Interviewer: The target is calmodulin-lysine N-methyltransferase from Bdelloidea, with this sequence: MAKLKICYLNVFESHMFPLTTLLNEHDEPLEIYQTKIGSVGSWCWESAICLAEYCYDHMFDRFKNKRIVEIGSGTGIVGLQLCALGGNVTLTDREEYLELIDFNIKKNQNMLTGTAQGKTLFWGDEINENEDYFQNLDFVIVANCVYHSIELDELIKTICNLCPENSQTSLLCCYELRNDGIRRLVDEFHEKLREKKFSVHPIEQKDLRSKYQNDYNAIVTCQRS

The starting binder is: LSDIFDPQPKHELPEDYDAEEFVEGLKQEGYELVKLIEEGDAKTYVLVKPVPGKEEPLVLVVRVIPKEEDGKRYKEVQLLFIDEEDIEKV

Predicted starting complex, target first:
């Protein structure tokens, strides 16, 4: 038990360190905690920070009272940013990440102007109709989840379950395109989304903060017809 | 190539941070340490994890760099995934 991955994500405060650069809608700081012992998903990654800041810079008023699900939340950084802009966010990951997600919700509670909750969501699983927080969504967030081919079809299935055909739901994705393997994988991911009737619209590099204006931070928006 | 080894954020951890425990945790998740580079007090770990049914493995680079700014000593940690063919460039 003590050496299990879940135990390292069981938020012993001596193992936690914050990222503090994000602001809520009142320009008050968020503190997004990472765990120094956990897995790769317990660290904040550049493209997720880039997306969080893009949402603050260019979509500031778009999330207020909106229903939002984040797939593969990790630390919860993007979902918590959207909650800090007034969104009603369900942050999801595997069960072993829920304690980290809940820790970050609690730590930021006074800075969150929307609502936030942590829930398990395993990619590829059916969505229970009694889980109302997975229904009628305005946004679905997939931040830096496409970096290996494991469970790619399961991820697509989960996205399709959350984004019905002809819905108004917007899918927002970000990637770190640092190597040719990931670039090919993201191309495959976009192809699979188009097969499921999603349009894919890249955000222009000029709209990112200057420190992210490079060839590897990428954001796309998607709509399903 | 320099973009591969200059990720953000540059994580600031306590001076006594022990990346070996993080690396051992990764091994328990199926990573294998295939390269360790030491340049002065800085360490770079290269870990490889096979992906079932796929030719390309996951390749994770962890860099741990001792730093001192304004009398404060700390460890800077960088994480990134690279292509297997780029291991030799690390």
């Amino acid at each position: 038990m003590a050496k299990l991955k879940i135990c390292y994500l069981n938020v012993f405060e001596s193992h936690m360190f914050p990222l503090t650069t994000l602001l809520n809608e009142h320009d008050e700081p968020l503190e997004i905690y990472q765990t120094k012992i956990g897995s790769v998903g317990s660290w904040c990654w550049e493209s997720a920070i880039c997306l969080a800041e893009y949402c603050y810079d260019h979509m500031f008023d778009r999330f207020k009272n909106k229903r939002i699900v984040e797939i593969g939340s990790g630390t919860g950084i993007v979902g918590l940013q959207l909650c800090a802009l007034g969104g009603n966010v369900t942050l999801t990951d595997r069960e072993e990440y829920l304690e980290l997600i809940d820790f970050n919700i609690k730590k930021n509670q006074n800075m969150l102007t929307g609502t936030a909750q942590g829930k398990t969501l395993f990619w590829g699983d059916e969505i229970n109709e009694n889980e109302d927080y997975f229904q009628n969504l305005d946004f679905v967030i997939v931040a830096n989840c496409v970096y290996h081919s494991i469970e790619l079809d399961e991820l697509i299935k989960t996205i399709c379950n959350l984004c019905p055909e002809n819905s108004q739901t917007s899918l927002l994705c970000c990637y770190e395109l640092r190597n040719d393997g990931i670039r090919r994988l993201v191309d495959e991911f976009h192809e699979k989304l188009r097969e499921k009737k999603f349009s894919v619209h890249p955000i222009e590099q000029k709209d990112l903060r200057s420190k992210y204006q490079n060839d590897y931070n990428a954001i796309v928006t998607c709509q399903r017809s | 190539l320099s973009d591969i080894f200059d990720p953000q954020p540059k994580h600031e951890l306590p001076e006594d941070y022990d990346a070996e425990e993080f690396v051992e945790g990764l091994k328990q998740e199926g990573y294998e340490l295939v390269k360790l580079i030491e340049e002065g007090d800085a360490k770079t770990y290269v870990l490889v994890k096979p992906v079932p049914g796929k030719e390309e493995p996951l390749v994770l680079v962890v860099r741990v760099i001792p730093k001192e700014e304004d009398g404060k000593r700390y460890k800077e940690v960088q994480l990134l995934f690279i292509d297997e063919e780029d291991i030799e460039k690390v």

All structures and outcomes here are computed predictions, not experimental measurements.

What happens with Pro7→Asn and His11→Asn together in the binder?

Designer: The predicted effect is positive, and this mutant becomes the baseline. Asn11 keeps histidine's contact with target Trp43 but loses Phe17 and the hydrogen bond to Gln34. Position 7 stays peripheral, while binder Gln8 and Pro9 gain contacts with target Arg178. Neither mutation can be credited separately.

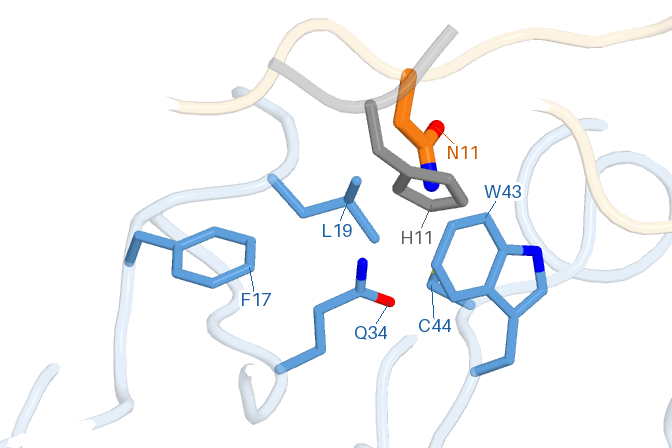
His11→Asn, with the old side chain gray, the new one orange, and target Phe17, Gln34 and Trp43 blue. Each close-up shows one of several predicted models, with close polar atoms joined by dashes; the text goes by what most predictions agree on, which may be fewer bonds.

Interviewer: What does Leu80→Val do on that baseline?

Designer: It is predicted to be neutral, so Leu80 stays. This strand residue only grazes target Trp45 and Arg178. Valine rests more closely against Arg178, with no evident benefit.

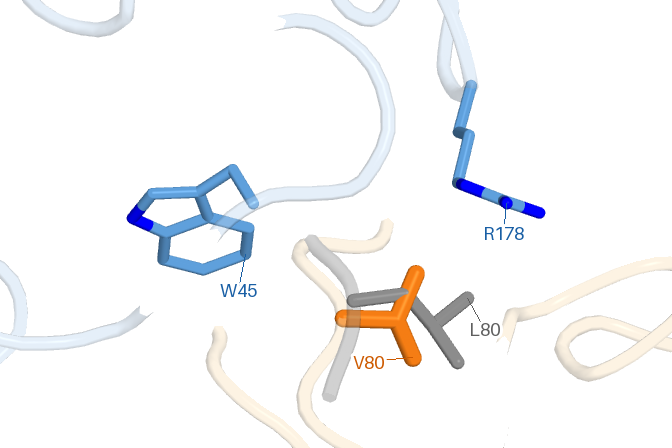
Leu80→Val beside target Trp45 and Arg178.

Interviewer: And next door, Phe81→Tyr?

Designer: The modelled interface deteriorates sharply. Phenylalanine sits among target Val40, Trp45, Tyr147 and Ile182, whereas the mutant cannot be placed reliably. That hydrophobic pocket may offer neither room nor a partner for the added hydroxyl.

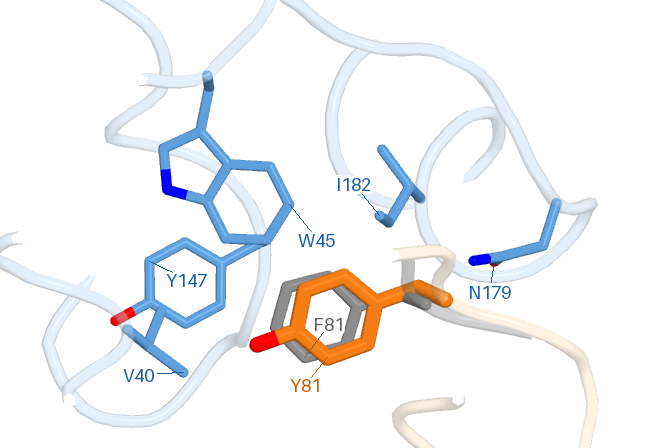
Phe81→Tyr laid onto the baseline pose, among target Val40, Trp45, Tyr147 and Ile182.

Interviewer: How about Pro52→Tyr with Leu58→Tyr?

Designer: The pair scores far below the baseline. Loop position 52 loses its contact with target Ile150. On the binder's strand, Tyr58 keeps target His148 and hydrogen-bonds to the Ser149 backbone, but gives up leucine's contact with Tyr147. The rings may be too bulky, though either mutation could be responsible.

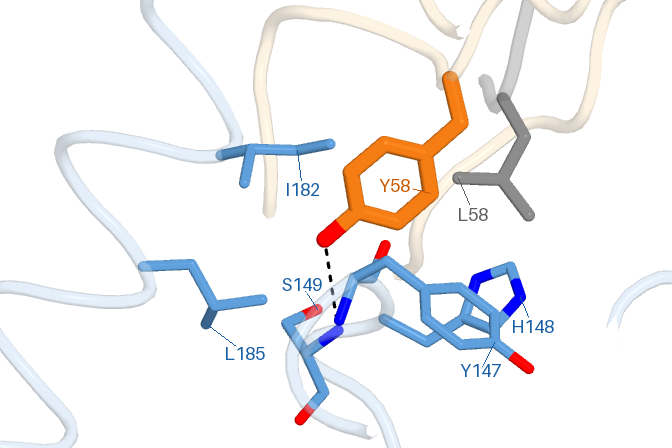
Leu58→Tyr near target Tyr147, His148 and Ser149.

Interviewer: What comes of Asn11→Arg?

Designer: Predicted affinity rises, and Arg11 joins the baseline. From this strand position, asparagine contacts only target Trp43. Arginine retains that and adds hydrogen bonds to target Gln34 and the Cys44 backbone, probably because its long side chain carries donors to acceptors beyond asparagine's reach.

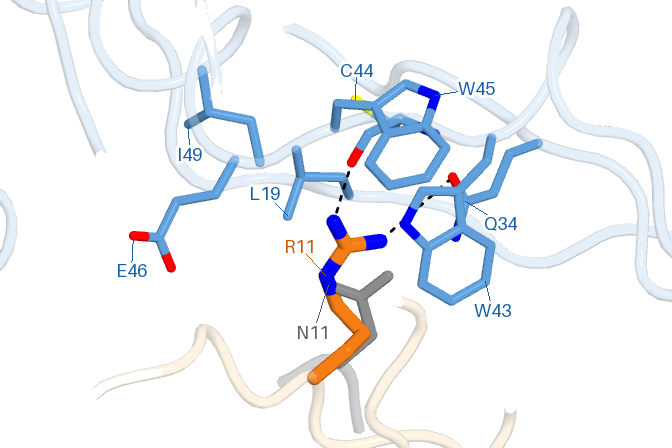
Asn11→Arg with target Gln34, Trp43 and Cys44.

Interviewer: And Leu13→His, on the same strand?

Designer: That is predicted to be strongly deleterious. Leucine lies against target Phe17 and Trp43, and with histidine no dependable arrangement of the complex emerges. A polar ring is plausibly a poor substitute for leucine on this hydrophobic patch.

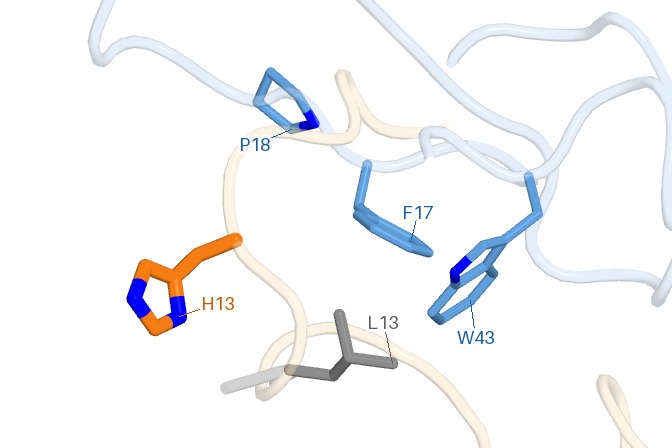
Leu13→His laid onto the baseline pose, beside target Phe17 and Trp43.

Interviewer: What about Arg11→Glu combined with Leu80→Val?

Designer: Predicted affinity falls steeply, and the binder's placement becomes uncertain. Leu80→Val alone is neutral on the earlier baseline, so suspicion rests on Glu11. Glutamate cannot donate arginine's hydrogen bonds to target Gln34 and Cys44, and its charge may be repelled by nearby target Glu46.

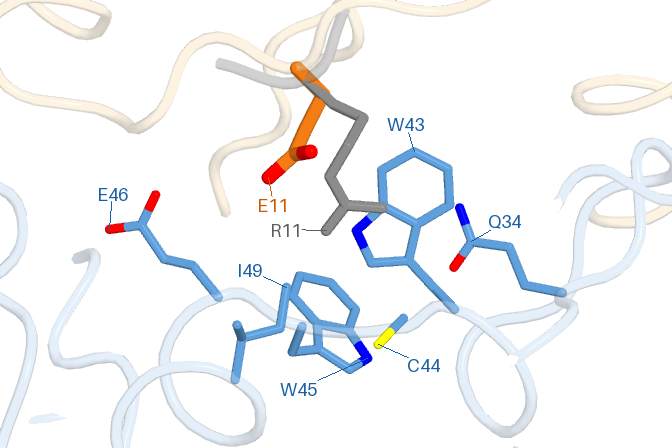
Arg11→Glu laid onto the baseline pose, near target Gln34, Trp43, Cys44 and Glu46.

Interviewer: In the binder's first helix, how does Phe22→Trp fare?

Designer: It scores about level with the baseline, so Phe22 remains. Both residues contact target Gly38 and Trp43 and form a backbone hydrogen bond with Gly38. Tryptophan also reaches target Ser39, but the smaller ring seems sufficient.

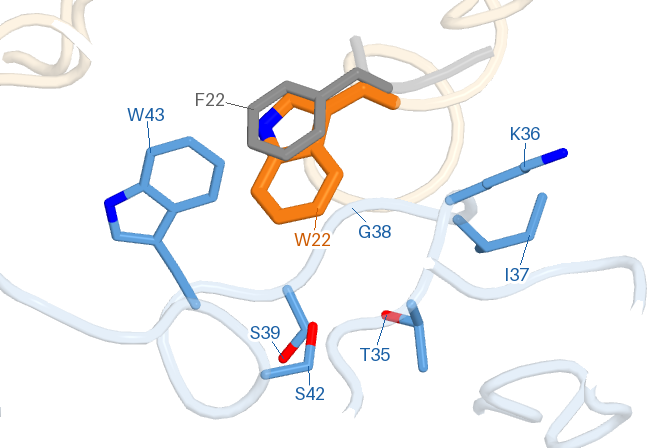
Phe22→Trp alongside target Gly38, Ser39 and Trp43.

Interviewer: And Leu26→Thr, a turn along that helix?

Designer: The predicted effect is negative. Leucine covers target Gly38 and Ser39, with a backbone hydrogen bond to Gly38, while threonine makes no lasting contact. Being shorter, more polar and less suited to helices, it probably supports that target loop poorly. Binder Phe81 also loses target Val40.

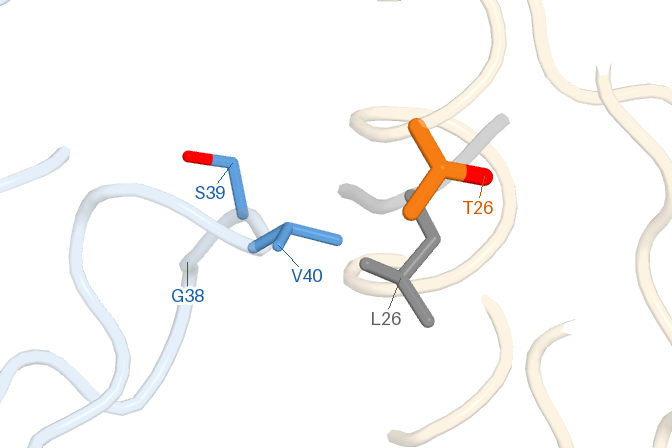
Leu26→Thr facing target Gly38, Ser39 and Val40.

Interviewer: What is the effect of Glu29→His?

Designer: The modelled interface deteriorates. From the same helix, glutamate hydrogen-bonds to target Ser39, Tyr97 and the Val40 backbone. Histidine merely brushes that area, suggesting that a carboxylate is better suited to accepting these bonds.

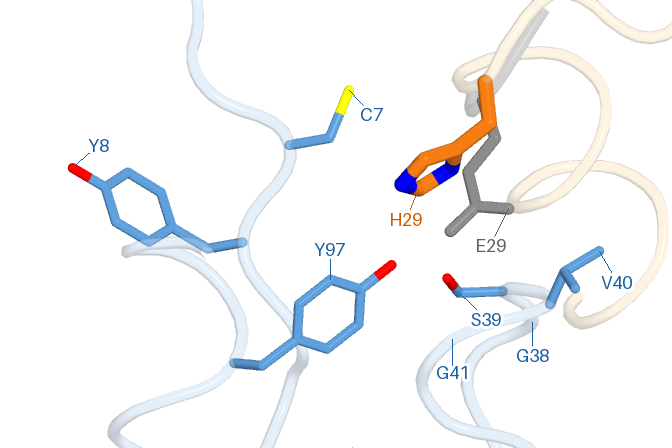
Glu29→His near target Ser39, Val40 and Tyr97.

Interviewer: How does Phe81→Leu compare?

Designer: It scores below the baseline. Leucine keeps target Tyr147 and makes a backbone hydrogen bond to Asn179, but loses Val40, Trp45 and Ile182. Together with the tyrosine result, this suggests that the pocket needs a side chain both large and fully nonpolar.

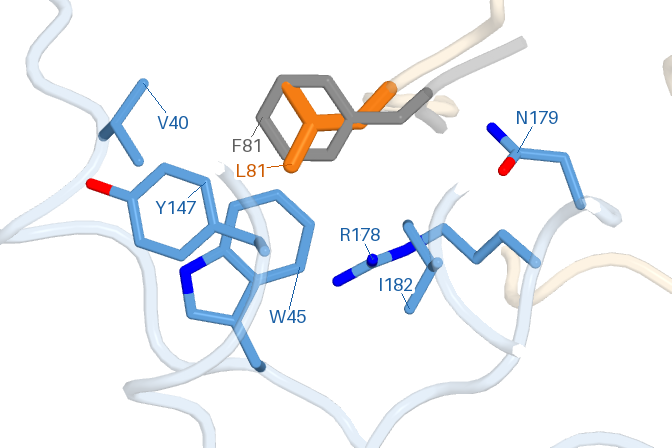
Phe81→Leu among target Val40, Trp45, Tyr147, Asn179 and Ile182.

Interviewer: What does Gln8→Pro do in the binder's opening loop?

Designer: The modelled interface improves, and Pro8 is carried forward. Glutamine only skims target Arg178 and Tyr216, and proline just skims Arg178, so direct contacts don't explain the gain. Proline may restrain the loop in a useful shape, since binder Asn7 gains a backbone hydrogen bond to target Arg178. The backbone bond to target Asn179 also moves from binder Ile82 to Phe81.

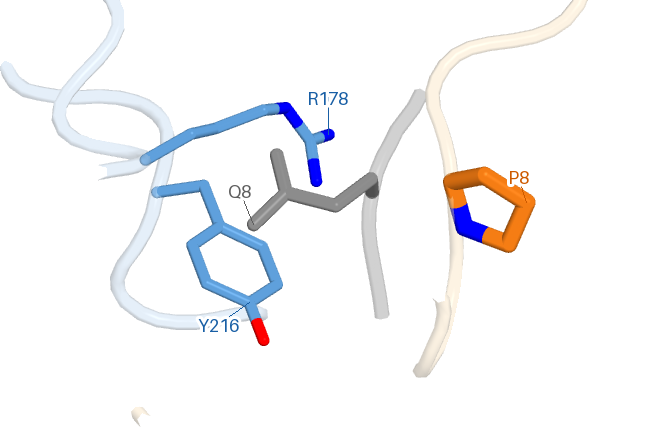
Gln8→Pro beside target Arg178 and Tyr216.

Interviewer: And Tyr17→Val?

Designer: Predicted affinity falls. This loop tyrosine has no consistent target contact in the baseline, whereas valine meets target Lys36. However, the binder shifts: its Pro9 loses target Glu46, and its Glu29 loses the bond to the target's Val40 backbone. Tyrosine may matter indirectly, by supporting the binder's shape.

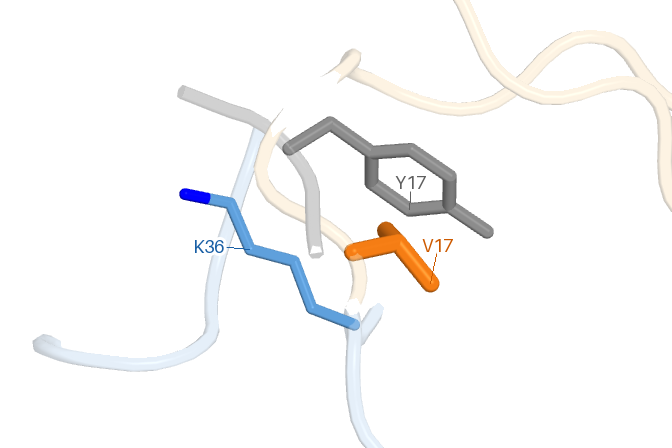
Tyr17→Val next to target Lys36.

Interviewer: What about Pro9→Ser with Gln28→Asn?

Designer: The predicted effect is strongly negative. In the opening loop, proline rests against target Glu46 and Arg178; serine instead contacts Trp45 and hydrogen-bonds to Trp43. Binder Leu13 loses its contact with target Trp43. Helix position 28 engages the target with neither residue, but this pair alone cannot assign the blame.

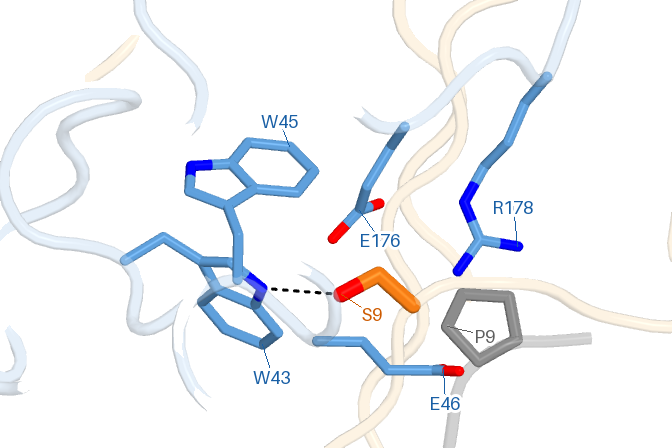
Pro9→Ser in the double mutant, with target Trp43, Trp45, Glu46 and Arg178.

Interviewer: And Pro9→Ser by itself?

Designer: It also scores far below the baseline, so serine is enough to cause the drop. The same contacts are exchanged, and binder Leu13 again parts from target Trp43. The new hydrogen bond apparently cannot replace proline's packing and rigidity.

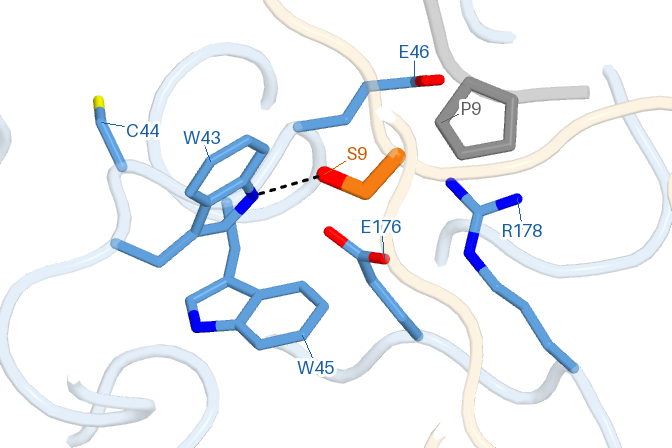
Pro9→Ser alone, with target Trp43, Trp45, Glu46 and Arg178.

Interviewer: What happens with Pro9→Asp?

Designer: It is predicted to be highly deleterious. Aspartate hydrogen-bonds to target Trp43 and the Glu46 backbone, but loses Arg178 and brings negative charge close to Glu46 and Glu176. Binder Leu13 loses target Trp43 here too. Repulsion may contribute, but uncharged serine also fares very poorly, so losing proline is the likelier shared cause.

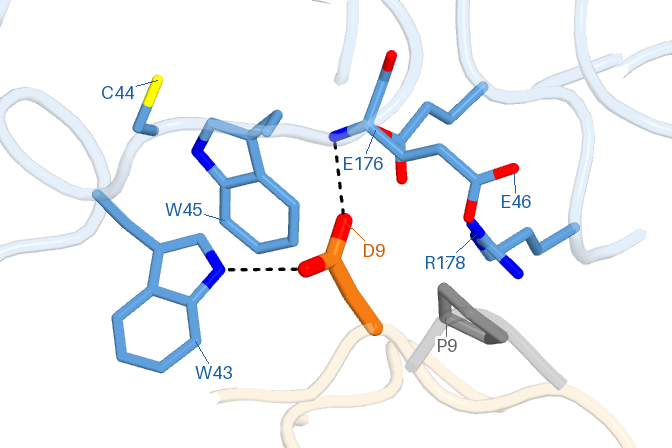
Pro9→Asp near target Trp43, Glu46, Glu176 and Arg178.

Interviewer: Which design is best overall?

Designer: The one carrying Pro7→Asn, Gln8→Pro and His11→Arg, which scores far above the starting binder. Its sequence is: LSDIFDNPPKRELPEDYDAEEFVEGLKQEGYELVKLIEEGDAKTYVLVKPVPGKEEPLVLVVRVIPKEEDGKRYKEVQLLFIDEEDIEKV

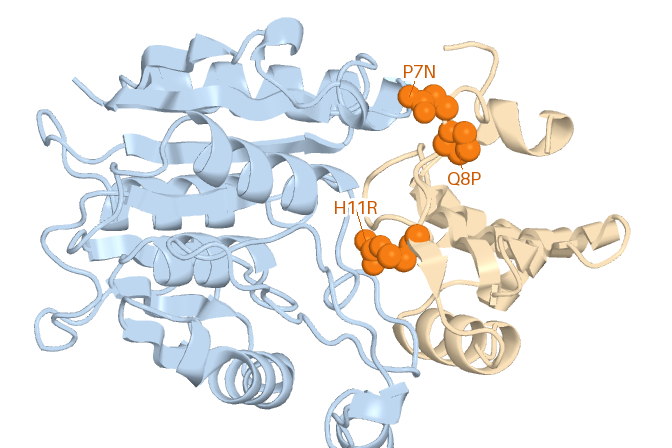
The final complex, with the target pale blue, the binder pale orange, and the side chains changed from the start as orange spheres.

Interviewer: So what does this target want from a binder?

Designer: The predictions favor nonpolar side chains that fit closely. Binder Phe81 fills the pocket of target Val40, Trp45, Tyr147 and Ile182, and binder Leu13 covers target Phe17 and Trp43. Leu26 and an aromatic residue at binder position 22 meet the target loop around Gly38.

Among polar contacts, they favor a long hydrogen-bond donor at position 11, arginine, for target Gln34 and Cys44, and an acceptor at 29, glutamate, for target Ser39 and Val40. The binder loop beside target Arg178 does best with prolines at 8 and 9, and binder Tyr17 is worth keeping despite its lack of direct contact.

They argue against serine or aspartate at 9, histidine at 13 or 29, threonine at 26, and either shrinking Phe81 or adding a hydroxyl to it. On the less direct evidence of double mutants, they also disfavor negative charge at 11 and tyrosines together at 52 and 58.